An antibody Fv against the Q0ATU2 protein

A lysine on one of the target's helices stood out at this site, held between antibody tyrosines with a glutamate answering its charge. The target was the protein with UniProt accession Q0ATU2, or a domain of it.

Target sequence: MLDKKARIRTSREYRNVFEKGKRLSGRFLIIYYVENALDNNRFGFITNKKIGMAVIRNRIKRQLRAIVREYQGQVKNKHDIVLVARAGIGKSSFEGMEKDYIAIMKKAGLFARNANKID

Starting Fv: VH: EVQLVESGGGLVQPGGSLRLSCAASGFTVSDNYMNWVRQAPGKGLEWVSIIYSRGSTDYASWAKGRFTISRDNSKNTLYLQMNSLRAEDTAVYYCAREYGSWDYYFDLWGQGTLVTVSS VL: AYDMTQSPSTLSASVGDRVTITCQASQSIDSWLAWYQQKPGKAPKLLIHKASSLESGVPSRFKGSGSGTEFTLTISSLQPDDFATYYCQQYDSYSGEAYTFGGGTKVEIK

Here is the predicted structure of the unmutated complex.
């Protein structure tokens, strides 16, 4: 579970990322990201009804949070990052989602130096 | 030194089954993302399947349900079980190592094994 | 899903010629493109990743360029060892298919 300080919590915070942030699409994910004025990162997660029923959407959110938690120490600080699940994400394995997250974060330049190799 | 060697190809009738093997040397299969890619005679390259470092798998849509990727870590060997074979499955089958855990391109290829599906 | 269109499909050239092969994506893939060389009866060999980054051990006569939708592989002075088929591959994570390859360009001796 991400720490409370590392969560995007309010509609205003989400809207700020969508309106002012950069957008980058992957196979299963879209990320929106913007610099913040904090000393830490914050993450938000969106699954819409097109992905499936609530139990599927909750599973996907849980999997994405686990992925973000695993790599959060490698993310450059001072960013608000919203992960939006694409409709096809339910067909992906967990490691397929993880690979897509890593690829997108690398393309966005959001990983810190010397974080390119993750075992 | 570092290499991949495919085997198990041959002539098989439509509806038949075949298991391909890919022996790796010079590196550990389970530390990498390993793939099968095929090439029909006179045609281009087509991705088939991936097995991730922790054992999750993903497939091309046309292969799902007929083909199964697996590995034996004690033998450092990748497998492709192919069932319900069709004439259009006739191809040279390559195993390939994905560069790093974060990218989708292949830095090491085997020499391939030919599968011919013919009555 | 992204389509990758490679041209020409076949190219005849002599040793010493400058050869240019084109790969086009149906949508922008930024610089997420790899080039492979394949000789008859042999495995594909990675030449270039990220459109223009040469793999270790690849001769400097190979040059990749381009971004967005149009990419080129240029061989500045063709050598006997360069007669082969060349494939591009997009690896932009946006593609709906994993690992989309071009149709290939066969470089033949004139």
């Amino acid at each position: 579970m991400l720490d409370k300080k590392a969560r995007i919590r309010t509609s205003r915070e989400y809207r700020n990322v969508f309106e002012k942030g950069k957008r980058l699409s992957g196979r299963f994910l879209i990320i929106y990201y913007v610099e913040n004025a904090l000393d830490n990162n914050r993450f938000g997660f969106i699954t819409n009804k097109k992905i499936g029923m609530a139990v599927i959407r909750n599973r996907i959110k849980r999997q994405l949070r686990a992925i973000v938690r695993e790599y959060q120490g490698q993310v450059k600080n001072k960013h608000d990052i919203v992960l939006v699940a694409r409709a096809g994400i339910g067909k992906s394995s967990f490691e397929g989602m993880e690979k897509d997250y890593i690829a997108i974060m690398k393309k966005a330049g959001l990983f810190a130096r010397n974080a390119n190799k993750i075992d | 030194e570092v290499q991949l060697v495919e085997s198990g190809g041959g002539l098989v009738q439509p509806g038949g089954s075949l298991r391909l093997s890919c022996a790796a040397s010079g590196f550990t299969v389970s530390d990498n993302y390993m793939n099968w890619v095929r090439q029909a005679p006179g045609k281009g390259l087509e991705w088939v399947s991936i097995i991730y470092s922790r054992g999750s798998t993903d497939y091309a849509s046309w292969a799902k349900g007929r083909f199964t990727i697996s590995r034996d870590n004690s033998k450092n060997t990748l497998y492709l079980q192919m069932n319900s074979l069709r004439a259009e499955d006739t191809a040279v089958y390559y195993c390939a190592r994905e560069y790093g855990s974060w990218d989708y391109y292949f830095d090491l290829w085997g020499q391939g094994t030919l599968v011919t599906v013919s009555s | 899903a992204y389509d990758m269109t490679q041209s020409p499909s076949t190219l005849s050239a002599s040793v010493g010629d400058r050869v240019t092969i084109t790969c086009q994506a149906s949508q922008s893939i930024d610089s997420w493109l790899a080039w492979y060389q394949q000789k008859p009866g042999k495995a594909p060999k990675l030449l270039i990743h990220k459109a223009s980054s040469l793999e270790s051990g690849v001769p400097s006569r190979f040059k990749g360029s381009g971004s967005g939708t149009e990419f080129t592989l240029t061989i500045s002075s063709l050598q006997p060892d360069d007669f082969a088929t060349y494939y591009c591959q997009q690896y932009d994570s946006y593609s709906g298919e994993a690992y989309t390859f071009g149709g290939g360009t066969k470089v033949e001796i004139k």

All structures and changes in binding came from computational prediction, and nothing was measured at the bench. Residues are numbered sequentially along each chain, not by an antibody scheme.

The lysine was target K99. Heavy-chain Y33, Y52 and Y104 lay against it, and heavy-chain E98 formed the salt bridge. CDR-H2 wrapped around target E95, while heavy-chain D103 and light-chain D92 paired with target K106 and K107, respectively. This Fv was the first template, meaning the best design so far, from which each mutant was made.

Heavy-chain D103E, in CDR-H3, was predicted to be harmless but brought no gain, so the template stayed. The longer acid gave up the salt bridge to target K106, and its backbone hydrogen-bonded to target K99 instead. Either the exchange was even or the bridge had been worth little.

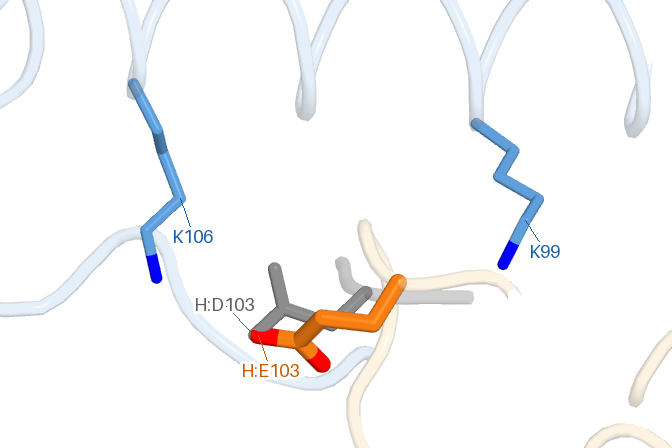
Heavy-chain D103E, with the old side chain in gray, the new one in orange, and target K99 and K106 in blue. Each close-up shows one of several predicted models, with close polar atoms joined by dashes; the text follows the consensus of the predictions, so the two can differ.

A mutant combining heavy-chain S53R and D103N with light-chain K50D and Y91W was predicted to be highly advantageous and became the template. In CDR-H2, a serine that had only grazed target E95 became an arginine paired with target D119. Heavy-chain N103 traded the target K106 bridge for a backbone hydrogen bond to K99. Neither light-chain position had held a steady contact before, but now D50 in CDR-L2 paired with target K107, and W91 in CDR-L3 lay against the target loop at G26 and R27.

Replacing a lysine with an acid plausibly suited this basic surface, as a broad indole would suit the flat stretch at a glycine. The pose also shifted, with heavy-chain Y104 reaching target R27 and D100, and light-chain D92 releasing target K107. No single mutation could be given the credit.

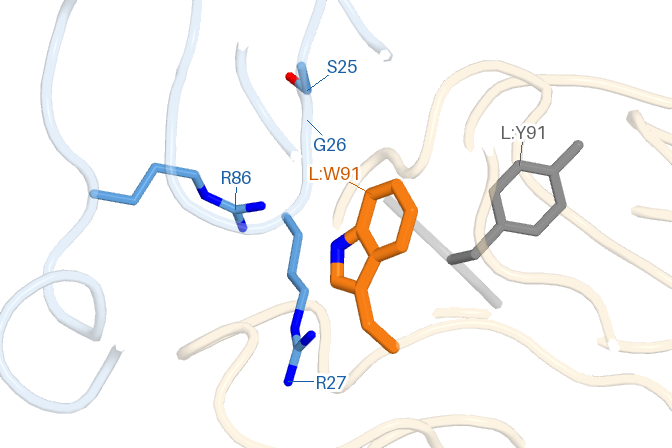
Light-chain Y91W beside target S25, G26, R27 and R86, with the old binder laid onto the new pose.

Heavy-chain S61D, N103E and L108Y together were predicted to be tolerated, without benefit, and were not kept. Framework position 61, previously out of contact, gained a salt bridge to target K91. Position 103 retained its backbone bond to target K99, and position 108 in CDR-H3 stayed clear of the target. An added charge pair was thus no guarantee of improvement.

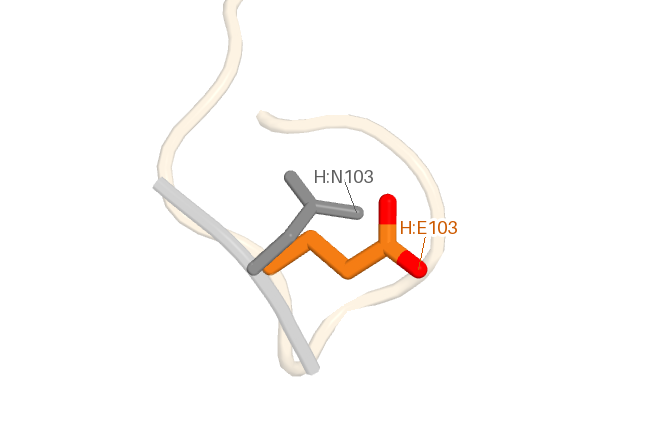
Heavy-chain N103E, with no target residue near enough to be drawn.

Joining heavy-chain S61D and N103E to light-chain S93D was also predicted to be harmless, leaving the template unchanged. This time heavy-chain D61 found no partner, while E103 lay along target K99 and A103 and bridged to K106. Light-chain position 93 exchanged a backbone bond to target R86 for a salt bridge. The pose moved, however, and the loss of CDR-H2 contacts with target E95 and S93 may have offset these gains.

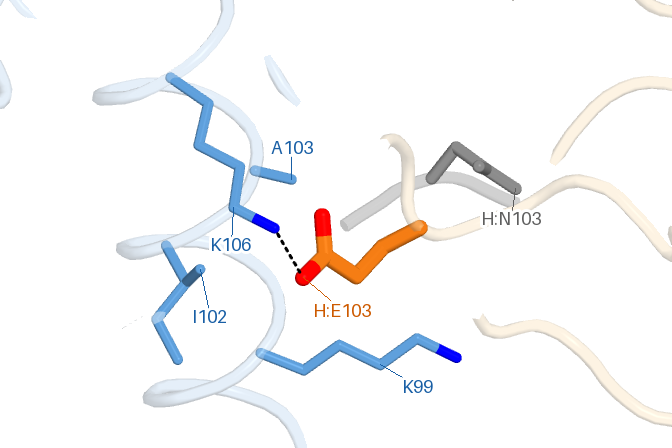
Heavy-chain N103E with target K99, I102, A103 and K106.

The combination of heavy-chain D58E and S101E with light-chain S93D was predicted to be harmful and was dropped. In CDR-H2, E58 kept the aspartate's hydrogen bonding to target S93 and also reached target S92 and R27. Heavy-chain position 101 went from brushing target K99 to a backbone bond with K106. Against that, light-chain D93 lost hold of target R86, heavy-chain W102 left target K106 and I118, and heavy-chain N103 lost its bond to target K99. These losses may have outweighed the new contacts.

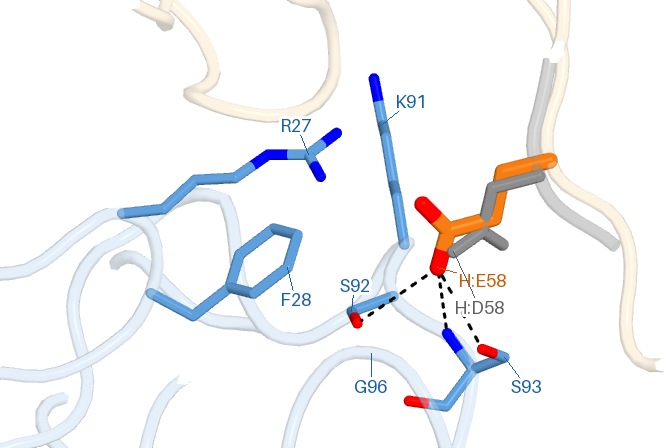
Heavy-chain D58E among target R27, F28, K91, S92, S93 and G96.

The reversions heavy-chain R53S and N103D and light-chain W91Y were predicted to be severely damaging, and the template stood. The salt bridge to target D119 vanished, although heavy-chain position 103 kept its backbone bond to target K99. In a shifted pose, light-chain Y91 sat on target K99 and A103 instead of G26 and R27, and heavy-chain Y33 came off target K99. Since light-chain D50 was still present, it evidently could not deliver the earlier gain by itself.

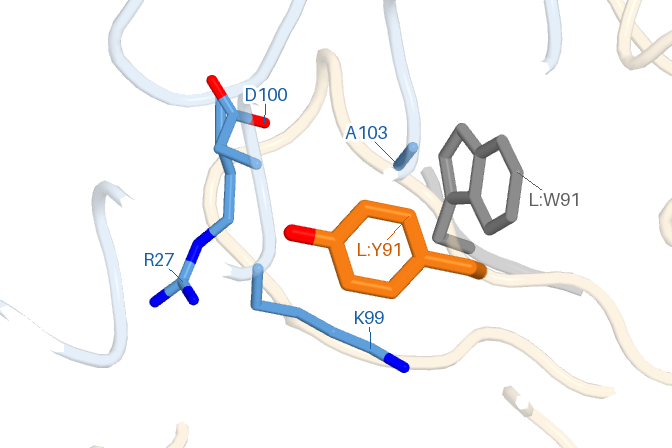
Light-chain W91Y with target R27, K99, D100 and A103, the old binder superposed on the new pose.

Heavy-chain N103W with light-chain S93E and E97T was predicted to be helpful, and all were carried forward in the new template. Where the asparagine had offered a backbone bond, the tryptophan packed against target K99 and I102, a reasonable home for a ring given lysine's long aliphatic stem. In CDR-L3, E93 went beyond the serine's backbone bond, forming a salt bridge with target R86 and hydrogen bonds to the backbone of target A87 and G88. Light-chain T97 surrendered the glutamate's bridge to target K91 and only skimmed R27. The tryptophan and the new glutamate seemed the likelier contributors, though neither was tested alone.

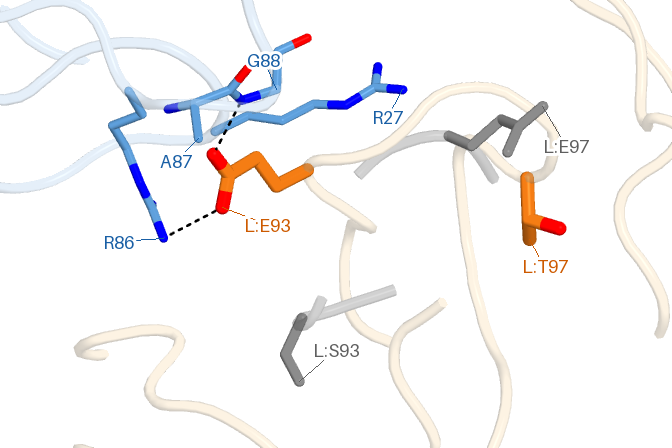
Light-chain S93E and E97T near target R27, R86, A87 and G88, with the old binder laid onto the new pose.

A mutant carrying heavy-chain S101E and W102T and light-chain E93D was predicted to be tolerated but no better, and was set aside. Heavy-chain position 101 still only grazed target K106, and position 102 had no stable contact before or after. The shorter light-chain D93 lost the grip on target R86, A87 and G88, while light-chain Y94 moved onto target R27 and F28. Either that repacking compensated, or the glutamate's network mattered less than it appeared to.

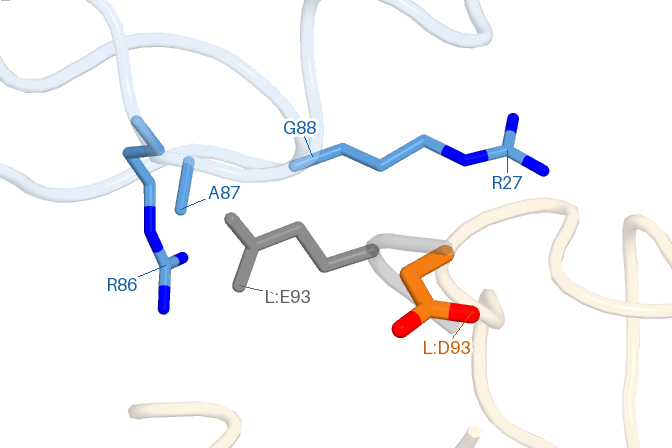
Light-chain E93D with target R27, R86, A87 and G88.

Heavy-chain D58E plus S61D was predicted to be harmless and did not displace the template. Heavy-chain D58 had by now lost steady contact, and the extra methylene let E58 pair with target R27, while position 61 remained unengaged. Again a new salt bridge came with no net benefit.

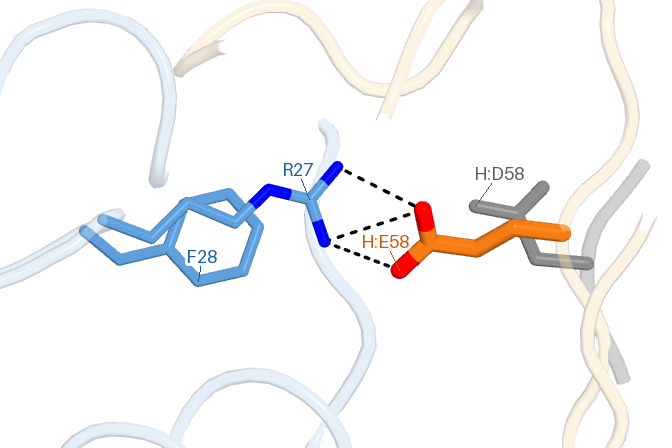
Heavy-chain D58E beside target R27 and F28.

On its own, light-chain A98Y in CDR-L3 was predicted to be tolerated, with no advantage, so the alanine stayed. The ring rested on target R27, which the alanine had scarcely reached, but light-chain D30 let go of target S25 and heavy-chain G55 lost its bond to target E95. Packing gained here was perhaps paid for elsewhere.

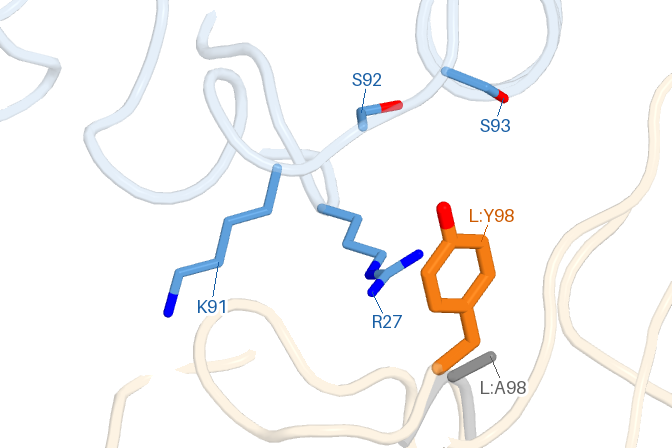
Light-chain A98Y with target R27, K91, S92 and S93.

The reversion light-chain T97E was predicted to be neutral, and the template kept its threonine. Both residues merely brushed target R27, and the old bridge to K91 did not return. This suggested that light-chain E97T had contributed little to the earlier improvement.

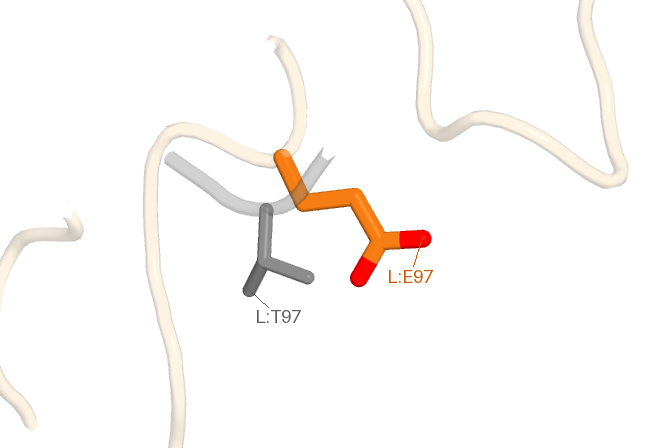
Light-chain T97E, with no target residue close enough to show.

Heavy-chain D58E together with G100K was predicted to be slightly helpful, and this mutant became the template. Position 58 again went from no stable contact to a salt bridge with target R27. In CDR-H3, the glycine had only skirted target K106 and D119, whereas the lysine hydrogen-bonded to K106 through its backbone. Because D58E had brought no gain in other company, G100K or the pairing may have mattered, but the new lysine formed no salt bridge to explain it.

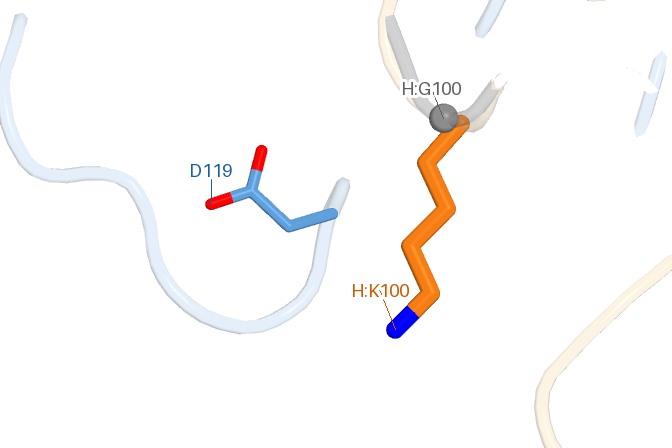
Heavy-chain G100K with target D119.

Heavy-chain Y52N and S101W with light-chain D30Q were predicted to be very harmful and were discarded. In the template, heavy-chain Y52 had covered target E95, G96 and K99, heavy-chain S101 had grazed target K106, and light-chain D30 in CDR-L1 had bonded to the backbone of target S25. The mutant could not be placed reliably on the target, so its contacts could not be read. Losing the tyrosine's flat fit over a helical glycine was a plausible cause, but the other mutations could not be cleared.

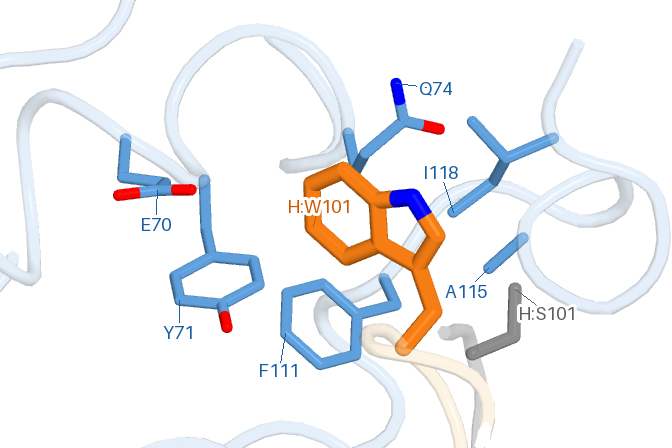
Heavy-chain S101W with target E70, Y71, Q74, F111, A115 and I118, the old binder overlaid on the new pose.

Heavy-chain S56R, in CDR-H2, was predicted to be damaging and was not adopted. The serine had hydrogen-bonded to target E95 through both hydroxyl and backbone. Arginine kept the backbone bond and reached target S93, but made no salt bridge with E95, and neighboring heavy-chain G55 lost its own bond to that glutamate. A small hydroxyl apparently fitted this turn better than a long side chain of complementary charge.

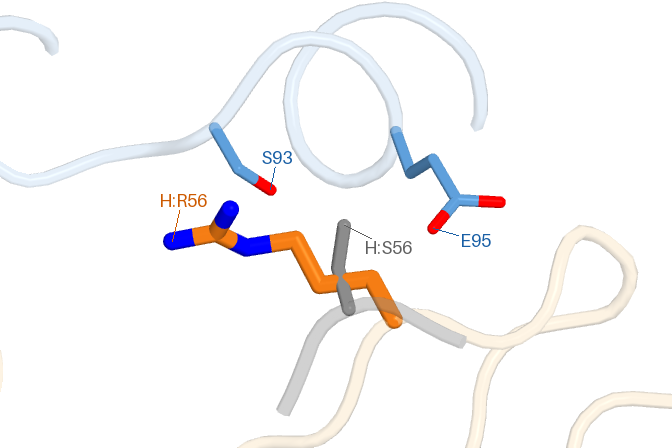
Heavy-chain S56R beside target S93 and E95.

The best design overall carried heavy-chain S53R, D58E, G100K and D103W and light-chain K50D, Y91W, S93E and E97T. It was predicted to be far better than the starting Fv, with a confidently modelled interface.

Final Fv: VH: EVQLVESGGGLVQPGGSLRLSCAASGFTVSDNYMNWVRQAPGKGLEWVSIIYRRGSTEYASWAKGRFTISRDNSKNTLYLQMNSLRAEDTAVYYCAREYKSWWYYFDLWGQGTLVTVSS VL: AYDMTQSPSTLSASVGDRVTITCQASQSIDSWLAWYQQKPGKAPKLLIHDASSLESGVPSRFKGSGSGTEFTLTISSLQPDDFATYYCQQWDEYSGTAYTFGGGTKVEIK

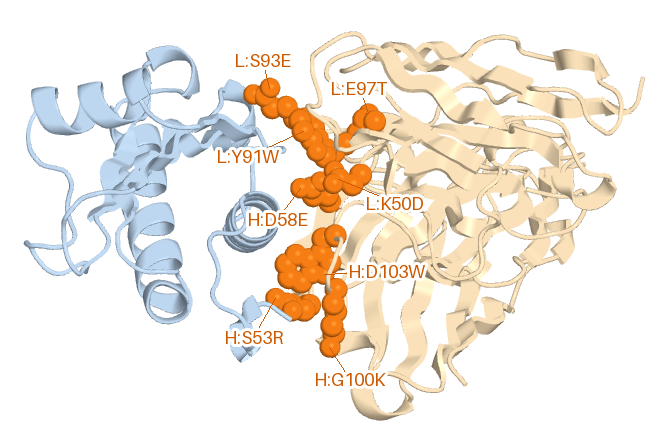
The whole final complex, with the target in pale blue, the binder in pale orange, and side chains that differ from the start as orange spheres.

The predictions favored a binder that covered the target helix around K99 with aromatic rings, at heavy-chain 33, 52, 103 and 104, and met that lysine's charge with heavy-chain E98. They favored a CDR-H2 turn cradling target E95, with serine at heavy-chain 56. The largest gain came with a set that included tryptophan at light-chain 91 over target G26 and R27, an acid at light-chain 50 facing target K107, and arginine at heavy-chain 53 toward target D119. Glutamates at light-chain 93 and heavy-chain 58 suited target R86 and R27, respectively, though their separate value was uncertain, and light-chain 97 and 98 accepted the changes tried. The things to avoid were undoing that set, putting a bulky arginine at heavy-chain 56, probably removing the ring at heavy-chain 52, and adding acids for new salt bridges at the expense of existing contacts along the helix.